Biochemist: Which surface of the target, the sulfurtransferase complex subunit TusB from Pseudomonadota, does this 75-residue minibinder cover?
The target sequence is MLHIINKATPDASLEQCRTLIDPQQDAVLLMADGVLSALASYAYWPQSLAVFALSRDIEARAINAYLAPHIQIIDDAGFVALTEQHAQSISW
The starting binder is MSLIEQLEAAISAAKNHRAPTVAGRRAELRRIASLLKRIEREGLSGQISPETRRRADELIEDFADFLSANPADNN

Here is the predicted structure of the unmutated complex.
């Protein structure tokens, strides 16, 4: 399952998301304001989890230098590919 | 046609067609994303107008919302 965080999701909802994730089969996509959860100072996402962030939203917020090191930055083609790799998607 | 012109045509077609399925919208976005990647590889990203960039971004965000409204349709 692909979990999409496309806004500044409340901490309680992010915790629900993290509880439901299967780290072997699921991935997280951060886009729009959701990319703020990728900041190293926030340290929210475990390194065992595949977490992706859209480069356009990272660049628009000028946070490239502040991301947790395991966050994978992808372009729009990478986003399209992620949506193909998962049978279902859910937004938080 | 230049890569920039191809990008603008693909965006206009996607906005006008408004494919009714996840697969259809993904195919439209795959075309747009491929053109954006080629433009970046050629160092031409600065030639994309702010308006063209905004229109492409809207299609991508609309697709994220469409996926959430149609969760069983990804396959």
């Amino acid at each position: 399952m692909l979990h999409i965080i496309n806004k500044a999701t409340p901490d309680a909802s992010l915790e629900q998301c993290r509880t439901l994730i299967d780290p072997q089969q699921d991935a997280v996509l951060l886009m729009a304001d959701g990319v703020l959860s990728a900041l190293a100072s926030y340290a929210y996402w475990p390194q065992s989890l595949a977490v992706f962030a859209l480069s356009r939203d990272i660049e628009a917020r000028a946070i490239n230098a502040y991301l947790a090191p395991h966050i994978q930055i992808i372009d729009d083609a990478g986003f399209v590919a992620l949506t193909e790799q998962h049978a279902q998607s859910i937004s938080w | 046609m230049s890569l920039i012109e191809q990008l603008e045509a693909a965006i206009s077609a996607a906005k006008n067609h408004r494919a009714p399925t996840v697969a259809g919208r993904r195919a439209e976005l795959r075309r747009i994303a491929s053109l954006l990647k080629r433009i970046e590889r050629e160092g031409l990203s600065g030639q994309i107008s702010p308006e063209t960039r905004r229109r492409a971004d809207e299609l991508i965000e609309d697709f994220a919302d469409f996926l959430s409204a149609n969760p069983a349709d990804n396959n």

Structural biologist: Its second and third helices lie across the target helix running from D76 to E84, reaching target M31, R56 and the strand around S89. Every structure and binding effect we discuss is computed, not measured.

Biochemist: What would you expect from the binder mutations R26F, A33V, S68I and N74W together?

Structural biologist: Expect much weaker binding, probably. In the starting design, R26 hydrogen-bonds to target T83, S68 to target S91 and N74 to target H86 and S89, while A33 rests against target D76 and A77. The mutant has no reliable placement. Losing polar side chains and adding bulk could both matter.

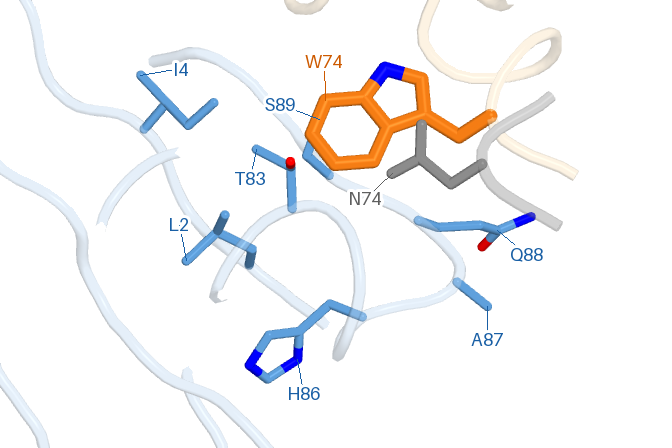
N74W near target H86, A87, Q88 and S89, with the old side chain gray, the new one orange and target residues blue. Dashes in these pictures mark polar contacts in a single prediction; some don't hold up in repeat predictions, and the text doesn't count them.

Biochemist: Is the K37R mutant predicted to bind more strongly?

Structural biologist: Yes, it appears to. Lysine and arginine at this second-helix position both form a salt bridge with target D75. Arginine's broad guanidinium group may meet the carboxylate more favorably. This mutant becomes the current lead.

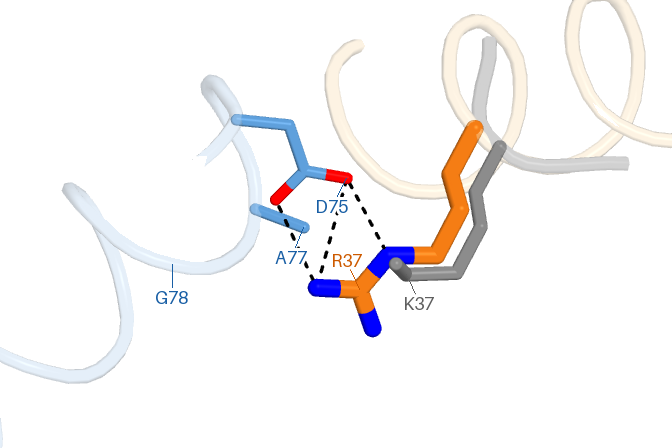
K37R beside target D75, A77 and G78.

Biochemist: Your verdict on adding D57I: tighter, looser or the same?

Structural biologist: Far looser, by prediction. Binder D57, in the third helix, forms a salt bridge with target R56, though it also lies near the like-charged target D76. Isoleucine removes both the attraction and the repulsion, and no dependable pose emerges, so the cause is uncertain. We keep the current lead.

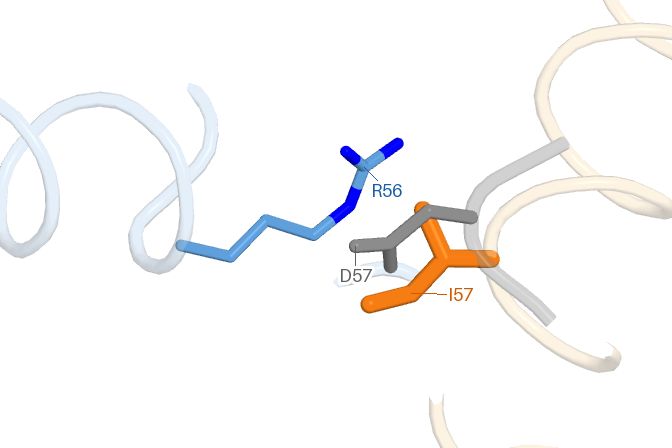
D57I beside target R56.

Biochemist: Is binding worse or better with R26D, R37Q, E61D and N74G?

Structural biologist: Much worse, as modelled, with no settled pose. Binder R37 and E61 form salt bridges with target D75 and R56, and N74 hydrogen-bonds to target S89. Glutamine drops a charge, glycine drops a side chain, and R26D puts an acid near target E84. Any of these could contribute.

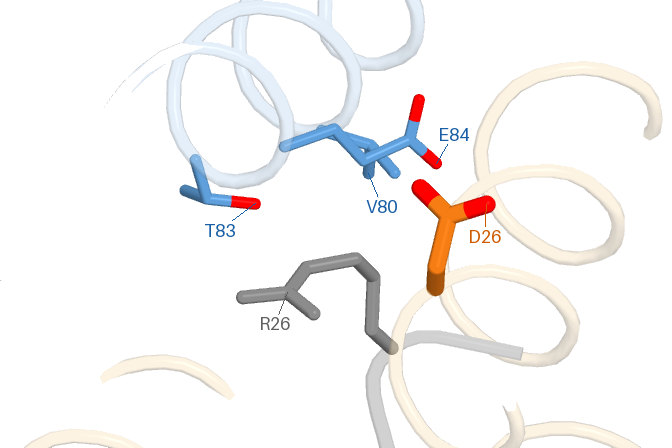
R26D near target V80, T83 and E84, with the mutant laid onto the earlier pose.

Biochemist: What is the net effect of R26Q, L36M, A64V and N75K on the current lead?

Structural biologist: A large predicted loss, and the binder shifts. Q26 hydrogen-bonds to the backbone of target E84 instead of T83. V64 meets target D76 and F79, whereas alanine sits against target I4 and M31. M36 gains contact with target D76, A77 and V80, but binder A33 loses its hold, and K75 in the tail touches nothing steadily. The new contacts apparently don't repay those lost.

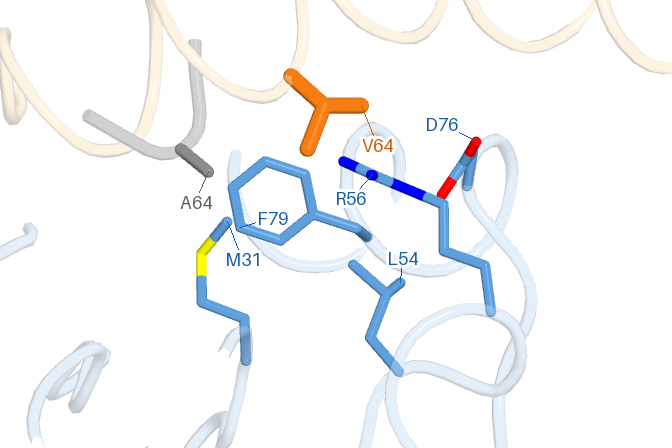
A64V near target M31, D76 and F79, with the old binder laid onto the new pose.

Biochemist: What would you expect from A9R?

Structural biologist: Expect roughly unchanged binding. This position is in the binder's first helix, and neither residue makes lasting contact with the target. The mutation isn't kept.

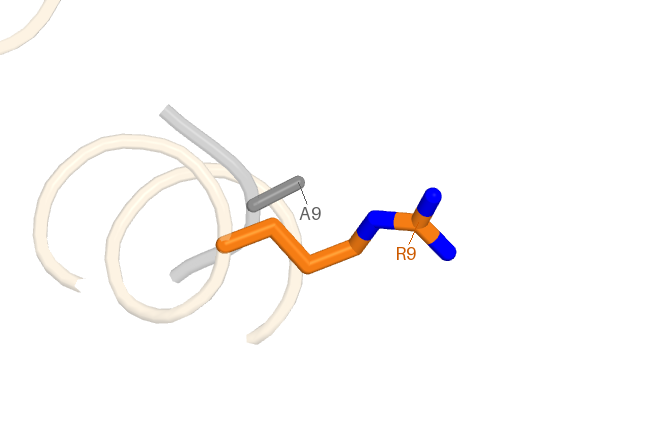
A9R, with no target residue close enough to draw.

Biochemist: Is a mutant with E28S, R41E, D57I and L67V predicted to bind more strongly?

Structural biologist: Yes, it appears stronger, and all four mutations enter the current lead. Binder positions 28 and 41 have no steady target contact before or after. The smaller V67 keeps leucine's contact with target S89 but leaves T83. I57 lies against target R56 without aspartate's salt bridge or its repulsion from target D76, and binder E61 loses its bridge to R56 too.

These contacts don't explain the gain, and no single mutation can claim it. Since D57I alone is predicted to be so damaging, its effect seems to depend on the accompanying changes.

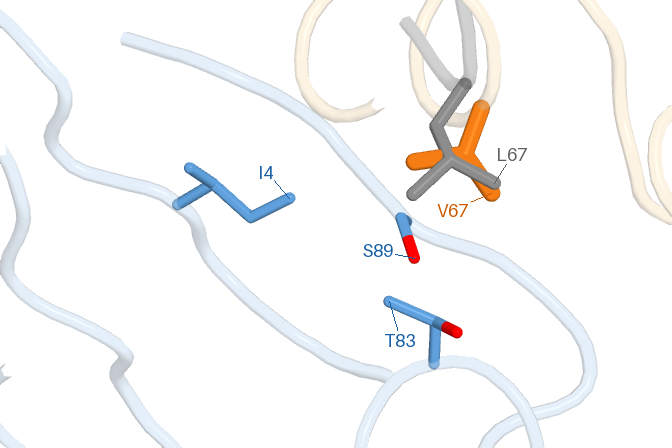
L67V near target I4, T83 and S89.

Biochemist: Tighter, looser or the same with R26K, A33V, I57Y and E61D?

Structural biologist: Much looser, in the prediction. K26 keeps a hydrogen bond to the backbone of target T83, but loses arginine's other bond to that residue and its contacts with target V80 and E84. V33 adds contact with V80, Y57 still lies against target R56, and D61 trades target M31 for a salt bridge with R56. The reduced grip at position 26 is a plausible cause, but isn't isolated.

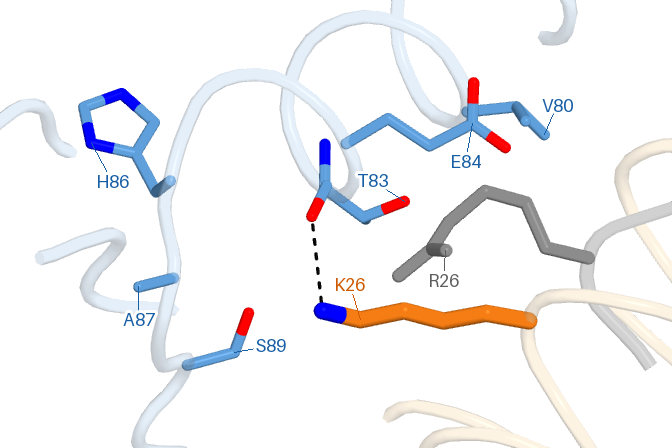
R26K near target V80, T83 and E84.

Biochemist: Is binding worse or better with R30M, R37H, I60L and V67T?

Structural biologist: Predicted to be far worse, with no trustworthy pose. Binder R30 and R37 pair with target E84 and D75, and neither methionine nor a mostly neutral histidine would readily replace those salt bridges. Leucine also reshapes the side chain lying against target D76 and F79, and threonine adds polarity beside target S89.

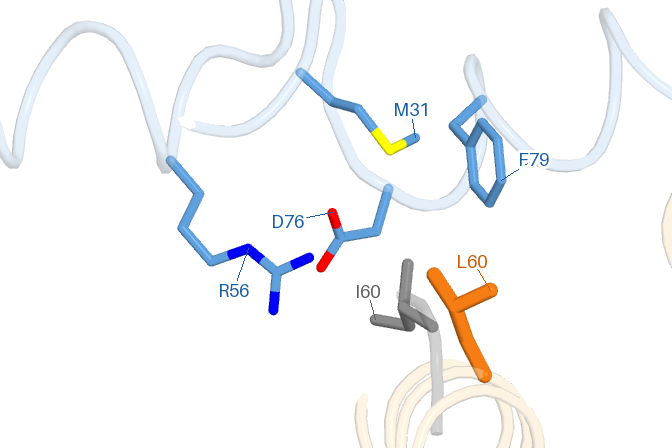
I60L near target R56, D76 and F79.

Biochemist: What is the net effect of L29Q, A33S, F63W and A72G?

Structural biologist: A large computed loss, and the placement becomes uncertain. Binder L29 only grazes target V80, and A72 has no steady partner. A33 fits against target D76 and A77, and F63 against target F79 and T83. Added polarity in the second helix or tryptophan's larger ring might disturb that fit.

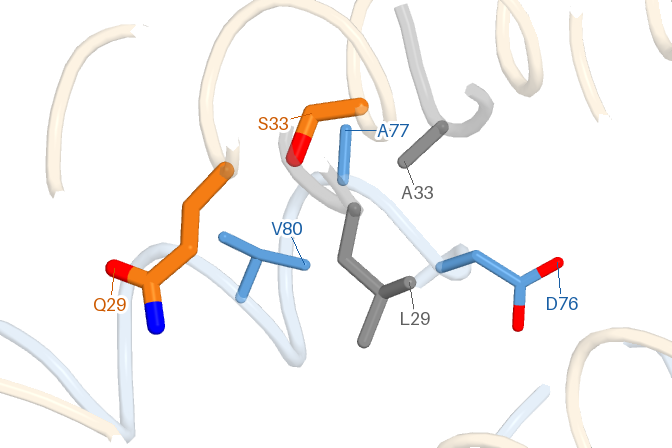
A33S and L29Q near target D76, A77 and V80, with the mutant laid onto the earlier pose.

Biochemist: What would you expect from R30H alone?

Structural biologist: Expect weaker binding, likely. Histidine touches target V80 but gives up arginine's salt bridge with target E84, and binder D65 loses its hydrogen bond to target N6. That suggests position 30 benefits from a long, positive side chain.

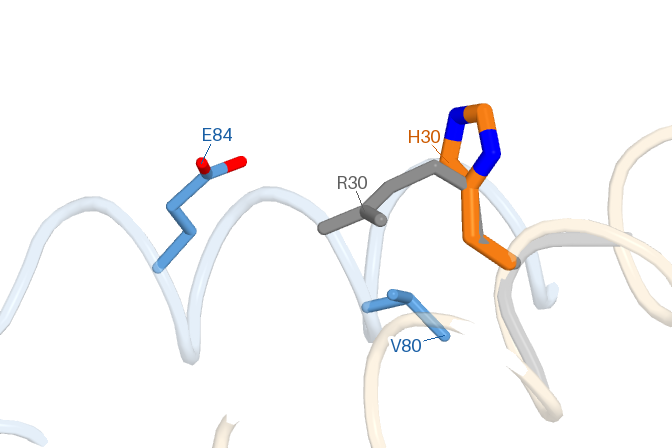
R30H beside target V80 and E84.

Biochemist: Is the R30K, E61I, A64M and V67T mutant predicted to bind more strongly?

Structural biologist: No, it appears much weaker, and the binder finds no convincing position. Lysine keeps the charge facing target E84, though with less reach. Binder E61 lies against target M31, A64 against target I4 and M31, and V67 against target S89. Methionine may crowd the space alanine fills, but the other mutations could matter too.

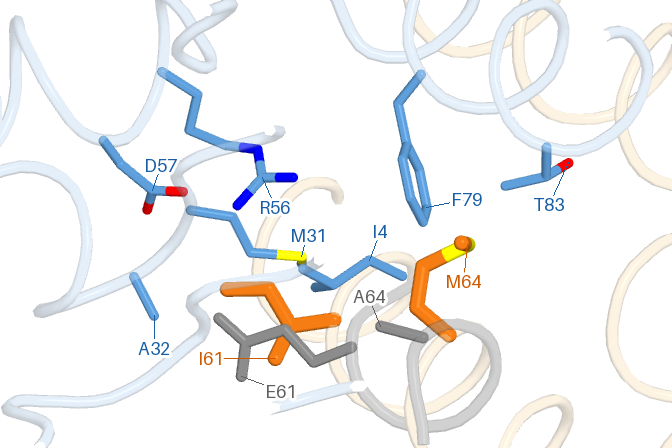
A64M and E61I near target I4, M31 and R56, with the mutant laid onto the earlier pose.

Biochemist: Your verdict on S12A, R53Q, E58R and E61D?

Structural biologist: About the same, as predicted, so the current lead stays. Binder positions 12, 53 and 58 make no lasting target contact either way. E61 touches target M31 and lies near the like-charged target D57, while the shorter D61 instead forms a salt bridge with target R56. The trade may simply balance out.

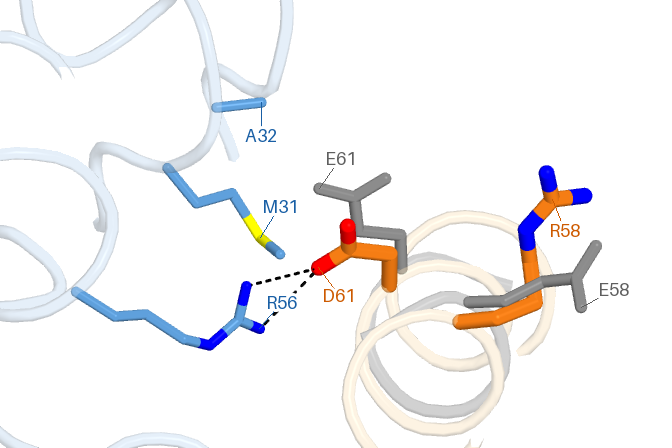
E61D and E58R near target M31, A32 and R56.

Biochemist: Is binding worse or better with D65Q?

Structural biologist: Worse, in the model. Binder D65, in the third helix, hydrogen-bonds to target N6. Glutamine only brushes target N6 and S91, and binder E61 loses contact with target M31. The short carboxylate seems better placed for that bond.

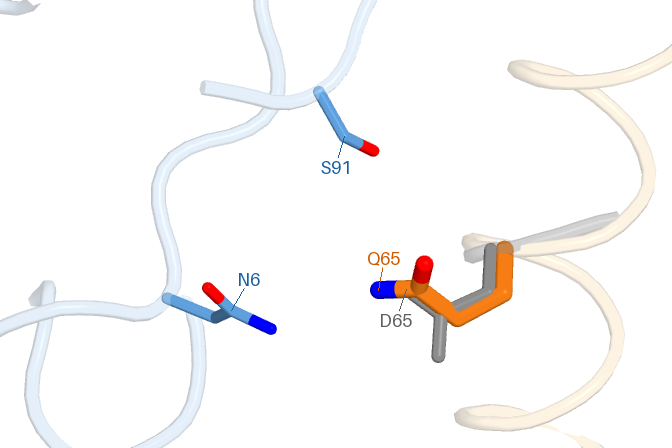
D65Q beside target N6 and S91.

Biochemist: What is the net effect of K15R?

Structural biologist: No net effect is predicted, and it isn't kept. The swap preserves the charge at a first-helix position where neither residue engages the target.

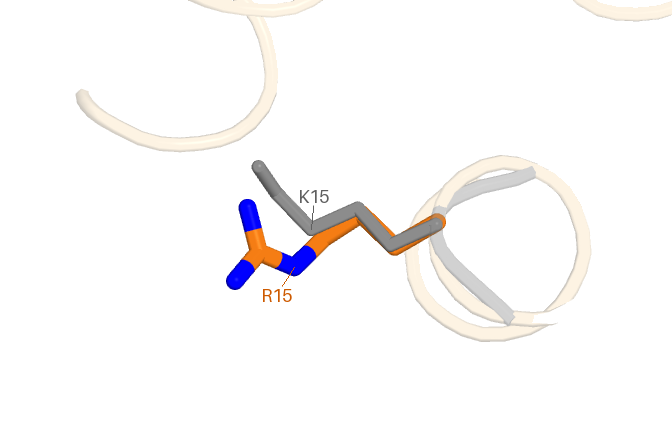
K15R, with no target residue close enough to draw.

Biochemist: What would you expect from L29I, I60Y, F63L and A72M?

Structural biologist: Expect far weaker binding, with no reliable pose. Binder L29 and A72 have little or no target contact, but I60 and F63 both lie against target F79. Enlarging one and removing the other's ring may spoil that hydrophobic fit.

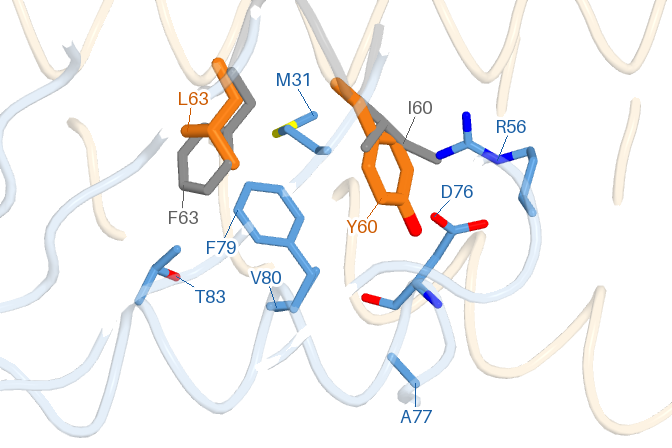
I60Y and F63L near target D76, F79 and T83, with the mutant laid onto the earlier pose.

Biochemist: Which design comes out best overall?

Structural biologist: The one carrying E28S, K37R, R41E, D57I and L67V. It is predicted to bind far better than the start, with a confidently modelled interface.
Its sequence is MSLIEQLEAAISAAKNHRAPTVAGRRASLRRIASLLRRIEEEGLSGQISPETRRRAIELIEDFADFVSANPADNN

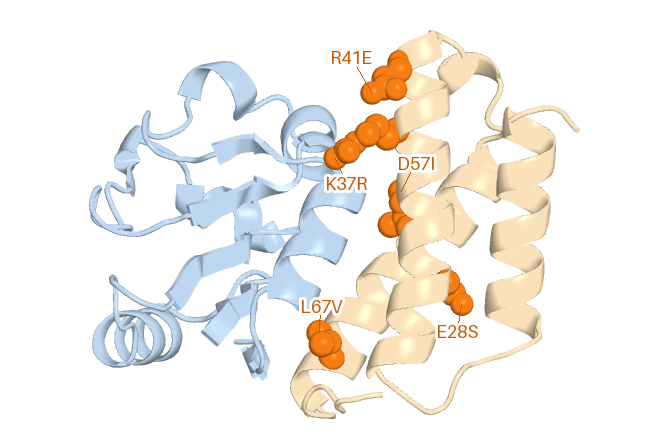
The final complex, with the target pale blue, the binder pale orange and side chains that differ from the start as orange spheres.

Biochemist: So what does this target want from a binder?

Structural biologist: The predictions favor arginines along its acidic helix: binder R37 for target D75, R30 for target E84, and R26 hydrogen-bonding to target T83. They favor a short acid at binder 65 for target N6. The best design also has hydrophobic I60 and F63 against target F79, small A33 and A64 at close approaches, and V67 and S68 along the target strand, though these positions change only in combinations. I57 beside target R56 is favored only with its companion mutations.

The predictions argue against R30H, D65Q and D57I alone. More tentatively, avoid replacing R26, enlarging those alanines or reshaping the pair against F79.